# Mutating a minibinder against a bacterial PPC domain-containing protein

The target was a bacterial PPC domain-containing protein.

Target sequence: MLAIPAANGIECYMISFRRGELIIEELRKFLKEKNIDAGVFTSGIGSFDICNLHAITSTGLPPVDKYYNLEGPVEVGSLGGSVAGGEPHIHVVVSDPPNDKVYVGHLEPGSRCCYRVEVGLIAFKGVKTTRVTDERTGLIDIVEA

Starting binder: TRVFEFTQEEFKAAAKKYAKEKGLPDDFDSFDLADLARVWIAARVASRGEDLSDDDLEDFFSPDNY

Predicted starting complex, target first:
């Protein structure tokens, strides 16, 4: 287990997306513009009209994933995750209300705000991190940089 | 909502097909953001049994489609 202290304080943002904005792409742009390396996303909600995500299908190594592209009304009940190395890592709980289905997984690029998406960001000041892939296992770990 | 599902192999195959059609390297990790978005379009079209068109690509990057 790795625990990284926020010893130099925090900065908080309320982030609001407009219709047609791409979630991951806009977050990447914002994090780069603000030079935010580490943080946590919290209390994300909203709607998508395109939702791309993946989820695990196994427990062995390396991980094996299934990929989903959802096109149409998607309700976002949960959107949260972390920032490490300036890169967002976001999971969602979404529903397809016309079909009464729920999907959970890692939010991928190309996912698009329908009516609104709102999320909090707690940025950790002065914290440097990165993500490294263990080539033997295919697992990705956060480390201090 | 229309739902398209892909195995990891199907997703990689769509990325390789797209890269070949555009003359890009077949190293998926070397794709920039615009090419990654095109991979998602290609995977969606392939799951429906349709071929990817230049109009599909242009529509993907239009503000009205993003």
């Amino acid at each position: 287990m790795l625990a990284i202290p926020a010893a130099n304080g925090i900065e908080c943002y309320m982030i609001s997306f407009r219709r047609g904005e791409l979630i991951i792409e806009e977050l990447r742009k914002f994090l780069k513009e603000k030079n935010i390396d580490a943080g946590v996303f919290t209390s994300g909600i909203g709607s998508f009209d395109i939702c791309n995500l993946h989820a695990i299908t196994s427990t062995g190594l390396p991980p094996v994933d299934k990929y989903y592209n959802l096109e149409g009304p998607v309700e976002v009940g949960s959107l949260g995750g972390s920032v490490a190395g300036g890169e967002p890592h976001i999971h969602v709980v979404v529903s397809d209300p016309p079909n009464d289905k729920v999907y959970v997984g890692h939010l991928e690029p190309g996912s698009r705000c329908c009516y609104r998406v709102e999320v909090g960001l707690i940025a950790f000041k002065g914290v440097k991190t990165t993500r490294v892939t263990d080539e033997r296992t295919g697992l990705i770990d956060i480390v201090e940089a | 909502t229309r739902v398209f599902e892909f195995t990891q192999e199907e997703f990689k195959a769509a990325a390789k097909k797209y890269a070949k059609e555009k003359g890009l390297p077949d190293d998926f990790d070397s794709f920039d953001l615009a090419d990654l978005a095109r991979v998602w379009i290609a995977a969606r079209v392939a799951s429906r049994g349709e071929d990817l068109s230049d109009d599909d690509l242009e529509d993907f990057f239009s503000p009205d489609n993003y």

Every structure and outcome here was computed from a model's assessment of the interface, and none was measured.

## 1. W40L + Y66M

W40L + Y66M, in the binder's second helix and terminal loop, scored below the starting design, which remained the reference. Both mutations traded aromatic rings for smaller hydrophobic side chains. Neither design could be placed reliably on the target, so contacts could not explain the difference.

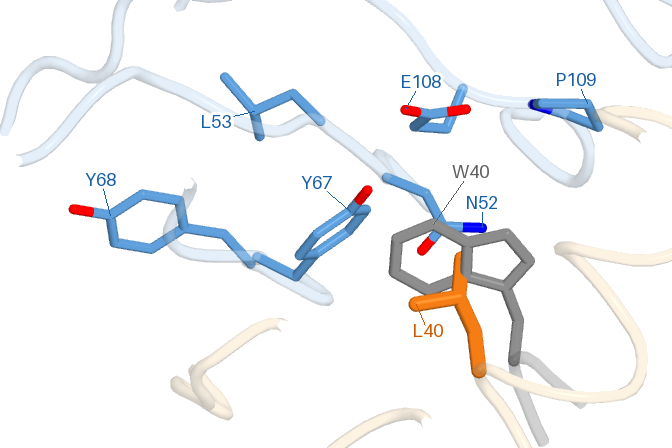
W40L near target N52, Y67, Y68 and E108, with the old side chain gray, the new one orange and target residues blue. Throughout, dashed lines are the polar contacts of just the one model drawn; only those that persist from model to model count as bonds in the text.

## 2. L33D

L33D, in the second helix, came out far ahead in the prediction and became the reference. Where the leucine design had no settled position, the aspartate lay against target E25 and R28 and formed a salt bridge with the arginine. That charge pairing, impossible for leucine, probably helped locate the binder.

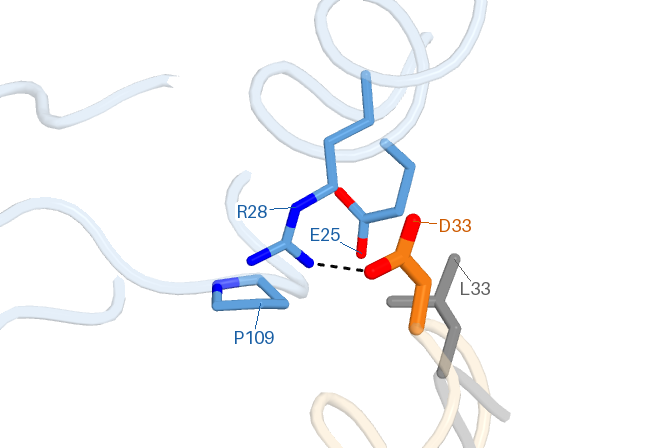
L33D with target E25, R28 and P109.

## 3. T1R + Y66L

Changing both ends of the binder with T1R + Y66L gave a mutant predicted to bind worse. Threonine had nestled among target L70, E71, G72 and D96, hydrogen bonding to D96, N99 and the P73 backbone. Arginine only grazed target E71, suggesting that it was too long for this niche.

Binder residue 66 moved from target R112 to D49 and I50. Binder R2 also lost its salt bridge to target E71, and binder V3 its contact with target Y103. Neither mutation was kept.

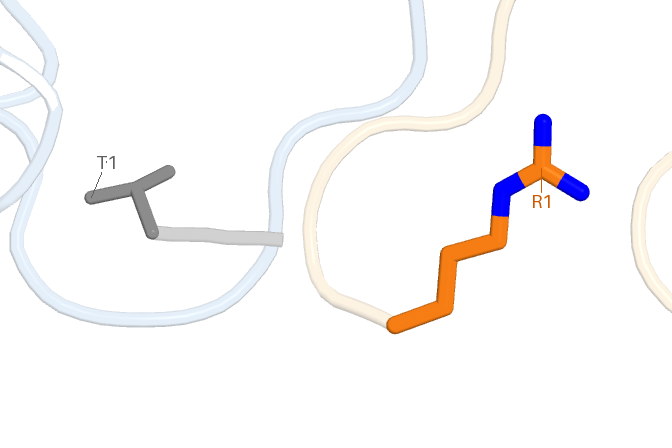
T1R, with the old binder laid onto the new pose and no target residue near enough to draw.

## 4. A37L + Y66Q

A37L + Y66Q, in the second helix and terminal loop, scored about level with the reference and was not adopted. Alanine had brushed target E25, P109 and G110, whereas leucine brushed only G110. Glutamine gave up the tyrosine's contact with target R112, while binder D33 gained one with target P109. The terminal tyrosine therefore seemed dispensable.

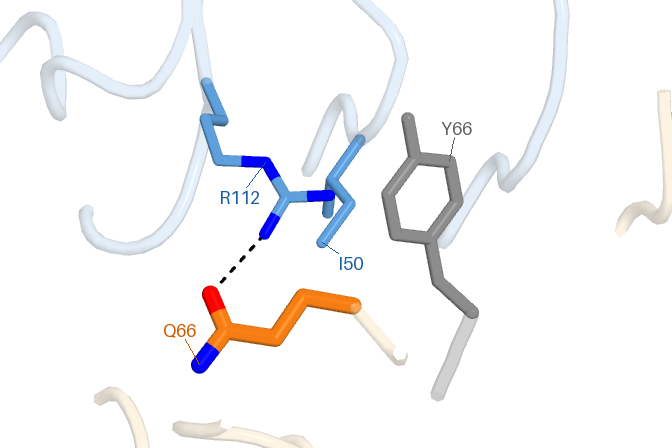
Y66Q with target I50 and R112, the old binder laid onto the new pose.

## 5. V3L

V3L, in the binder's strand, fell far behind in the prediction and was discarded. Valine had rested against target L70 and Y103, but with leucine the binder had no dependable placement. Valine branches close to the backbone and suits strands, so shape and backbone preference may have mattered more than hydrophobicity alone.

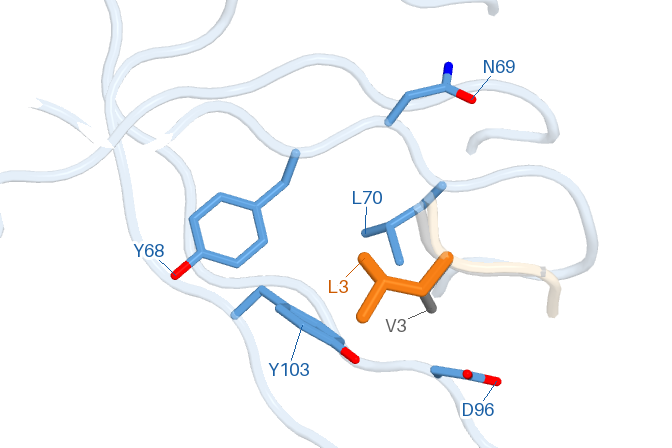
V3L with target L70, D96 and Y103.

## 6. R2M + F61V

R2M + F61V, in the strand and terminal loop, left the prediction essentially unchanged, and the reference stood. Methionine lost the salt bridge to target E71 but preserved the backbone hydrogen bond with it. Valine dropped the phenylalanine's contact with target L22. Neither side-chain interaction appeared essential.

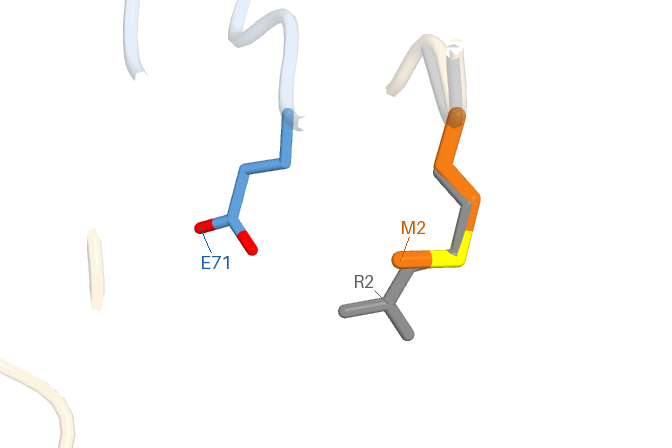
R2M beside target E71.

## 7. F6N + F11V

F6N + F11V, in the strand and first helix, was predicted to bind far worse and was rejected. Both phenylalanines had leaned on target Y67, and binder F6 had also paired with its backbone. The mutant could not be positioned with any certainty. Stripping hydrophobic cover from that tyrosine was a plausible cause, though neither mutation was tested alone.

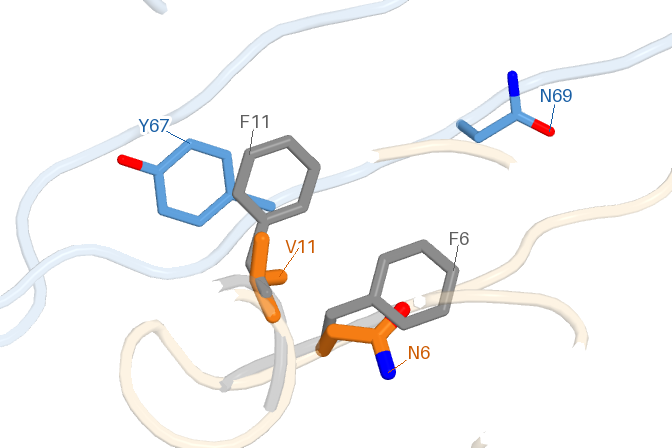
F6N + F11V with target Y67 and N69.

## 8. F6M + L36V

F6M + L36V, in the strand and second helix, scored above the reference and replaced it. Methionine preserved both the backbone bond and the packing with target Y67, suggesting that position 6 could manage with a nonaromatic hydrophobic group. Valine, like leucine, touched target P109.

Binder D33 gained contact with target P109, and binder R48 a salt bridge with target E71. The benefit could not be assigned to either mutation.

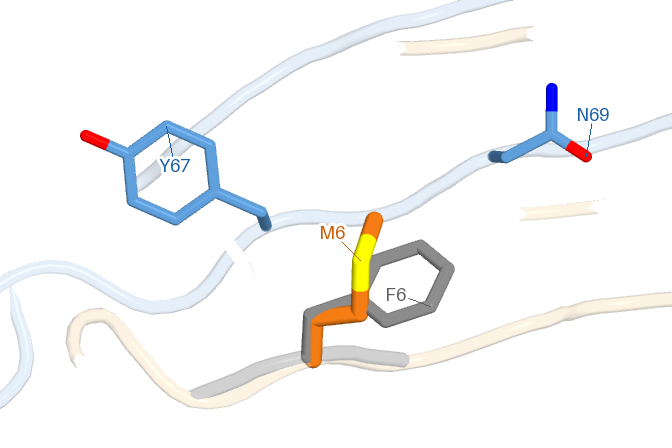
F6M with target Y67 and N69.

## 9. W40F + V45A

With W40F + V45A, both in the second helix, the binder was predicted to bind better, and both were carried forward. Phenylalanine retained the tryptophan's contacts with target N52, Y67, Y68 and E108, losing N69. Binder residue 45 had no lasting contact in either form.

Elsewhere, binder Y66 gained contacts with target G20 and R112, and binder Q8 left target Y67. The smaller ring may have fitted more easily, or alanine may have favored the helix.

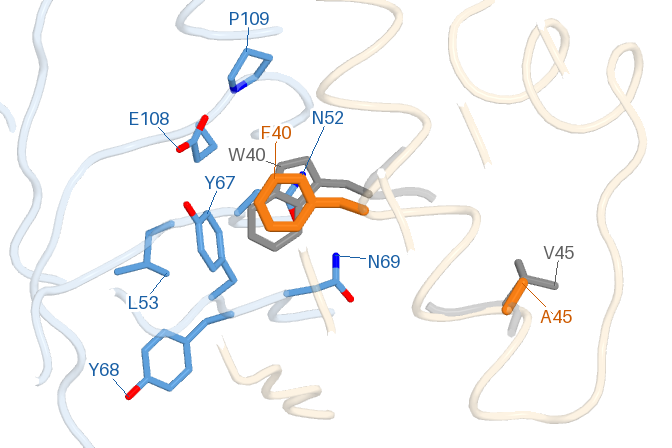
W40F + V45A with target N52, Y67, Y68, N69 and E108.

## 10. R2K + S47K

R2K + S47K, in the strand and second helix, came out ahead in the prediction and became the reference. Binder K2 kept the backbone bond to target E71, while residue 47 made no consistent contact before or after.

Binder M6 gained packing against target Y68. However, binder R44 lost its packing against target E71 and its bond to the N69 backbone, and binder F61 left target L22. These mixed changes did not clearly explain the gain.

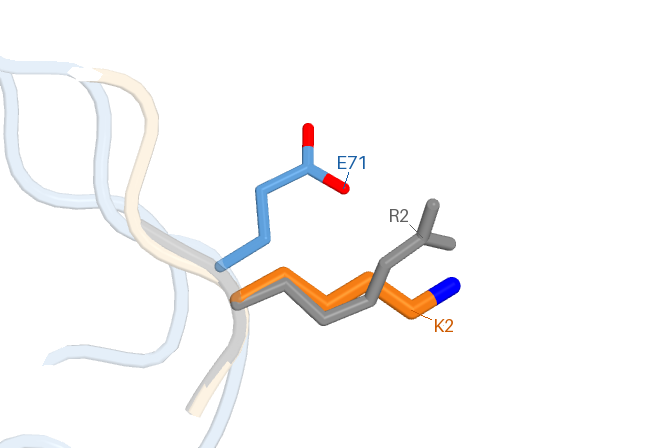
R2K beside target E71.

## 11. F11Y + F40M

F11Y + F40M, one in each helix, scored far below the reference and was dropped. Binder residue 11 still touched target Y67. Methionine at position 40 held target N52 and Y67 and added N69, but lost Y68 and E108. Binder M6 also lost target Y68.

New contacts from binder T1 to target N99 and binder R44 to target E71 did not compensate. A flexible chain may have replaced the flat ring poorly, although the added hydroxyl at position 11 could also have hurt.

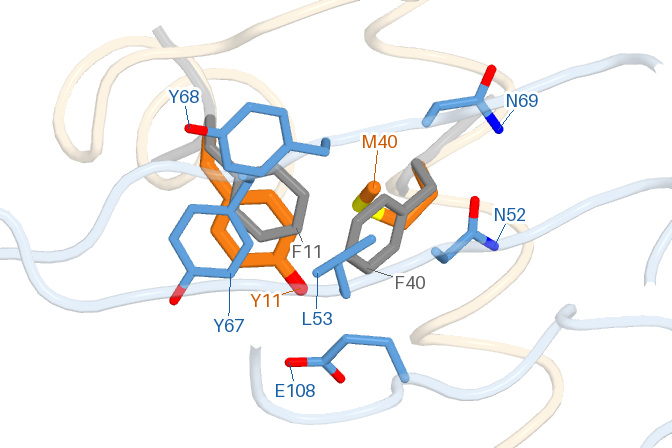
F11Y + F40M with target N52, Y67, Y68, N69 and E108.

## 12. F4V

The strand mutation F4V made little difference to the prediction and was not retained. Either residue bonded to target N69 backbone to backbone. Side chains alternate between the faces of a strand, which may explain why this position tolerated a size change when position 3 had not.

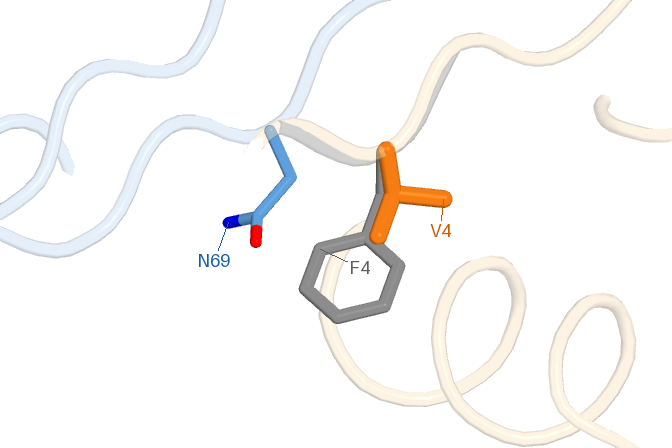
F4V beside target N69.

## 13. V3H + E5Y

V3H + E5Y, both in the strand, came out far behind in the prediction, leaving the reference in place. Histidine kept target L70 and gained a hydrogen bond to D96, but lost the valine's contact with Y103. Tyrosine kept target Y68 but forfeited the glutamate's packing and salt bridge with K66. Either loss could have outweighed the new bond.

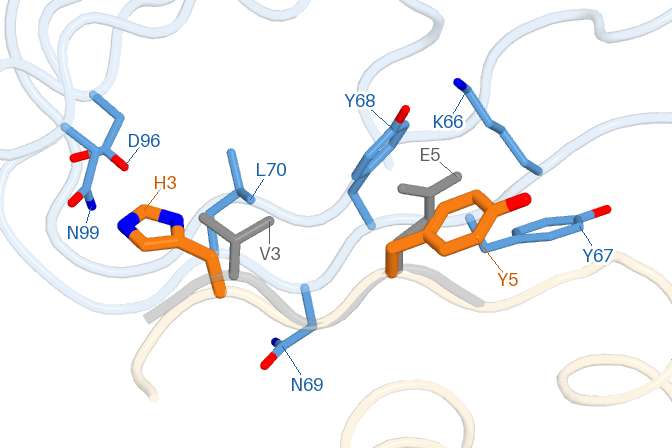
V3H + E5Y with target K66, Y68, L70 and D96.

## 14. D64A

D64A, in the terminal loop, scored roughly the same as the reference and was set aside. Neither aspartate nor alanine engaged the target persistently, so this charge probably contributed little to the interface.

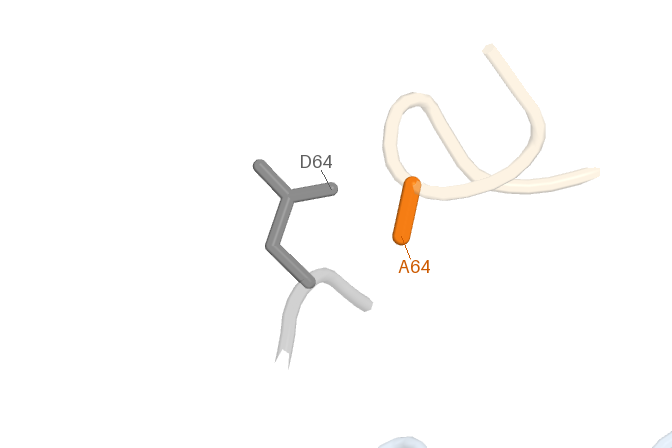
D64A, with the old binder laid onto the new pose and no target residue within drawing range.

## 15. Q8R + F11M

Q8R + F11M, both in the first helix, was predicted to bind worse and was not kept. Glutamine had touched target V64 and bonded to the D65 backbone through both its own backbone and its side chain. Arginine instead formed a salt bridge with target D65 and lay against Y67, which binder residue 11 still touched.

Binder M6 lost its packing against target Y67 and Y68, and binder D33 approached the like charge of target E25. Binder T1 and F4 gained contacts with target N99 and N69, respectively. The salt bridge may have been a poor trade for the backbone bonds, but the methionine's share was unresolved.

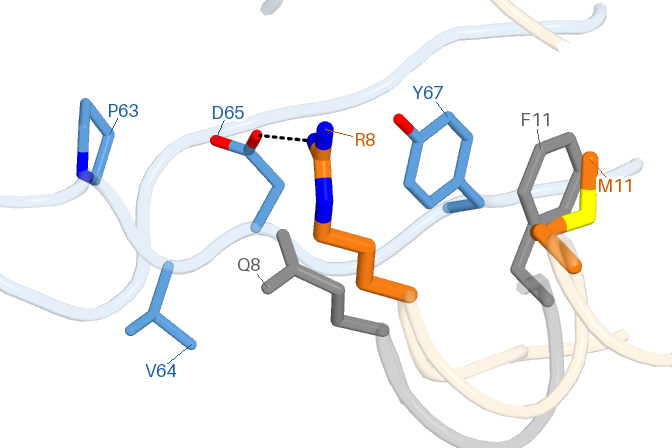
Q8R + F11M with target V64, D65 and Y67.

## 16. F40V

F40V, in the second helix, scored far below the reference and was rejected. Phenylalanine had pressed against target N52, Y67, Y68 and E108, whereas valine only skimmed Y67 and N69.

Binder M6, D33 and V36 lost their contacts with target Y68, E25 and P109, respectively, and binder D33 neared the negative charge of target E87. Binder T1 and R44 did gain contacts with target N99 and E71. This single mutation suggested that the ring supported the surrounding interface as well as its own patch.

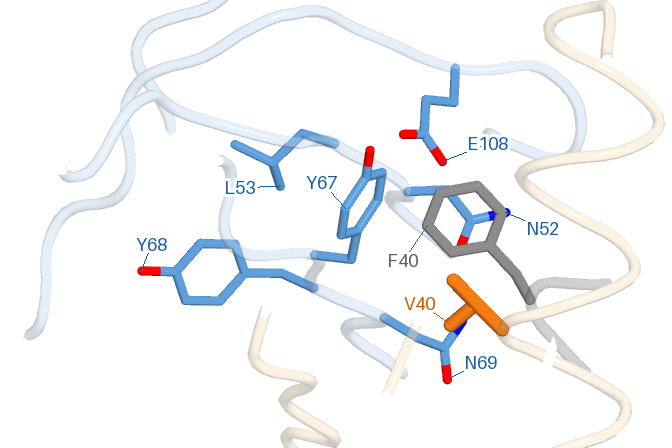
F40V with target N52, Y67, Y68, N69 and E108.

## What the predictions favor

The best design was mutant 10, carrying R2K + F6M + L33D + L36V + W40F + V45A + S47K. It was predicted to bind far better than the start, with a confidently modelled interface.

Final binder: TKVFEMTQEEFKAAAKKYAKEKGLPDDFDSFDDADVARVFIAARAAKRGEDLSDDDLEDFFSPDNY

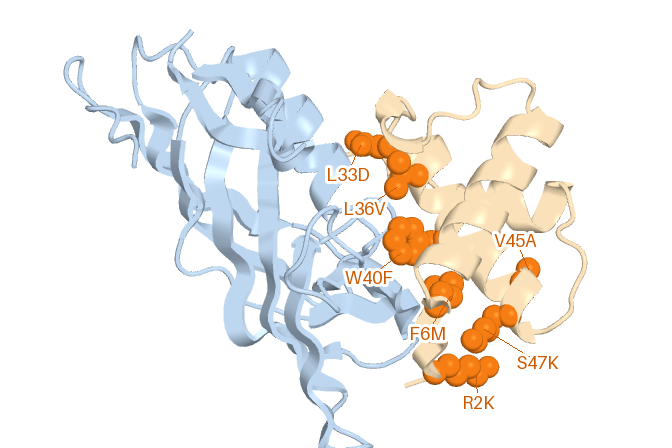
The final complex, with the target pale blue, the binder pale orange and side chains that differ from the start as orange spheres.

The predictions favor a binder strand whose positions 2, 4 and 6 pair with the backbone of target E71, N69 and Y67, extended by binder Q8 bonding to target D65. Along this stretch they favor a small hydrogen-bonding threonine at position 1 near target D96, valine at 3 against target L70 and Y103, and glutamate at 5 opposite target K66.

Target Y67 appears to want hydrophobic cover from binder positions 6, 11 and 40, with an aromatic ring at 40. The second helix does best with aspartate at 33 facing target R28, the largest single step forward. In the best design it also sets small hydrophobic residues at 36 and 37 against target P109, and arginine at 44 beside target N69 and E71.

The predictions disfavor enlarging binder position 3 or removing the ring at 40. Less certainly, because these mutations came in pairs, they disfavor arginine at 1 or 8 and small or polar replacements at 6 and 11. The side chains at positions 2 and 4, and those at 61 and 64 in the terminal loop, appear more forgiving.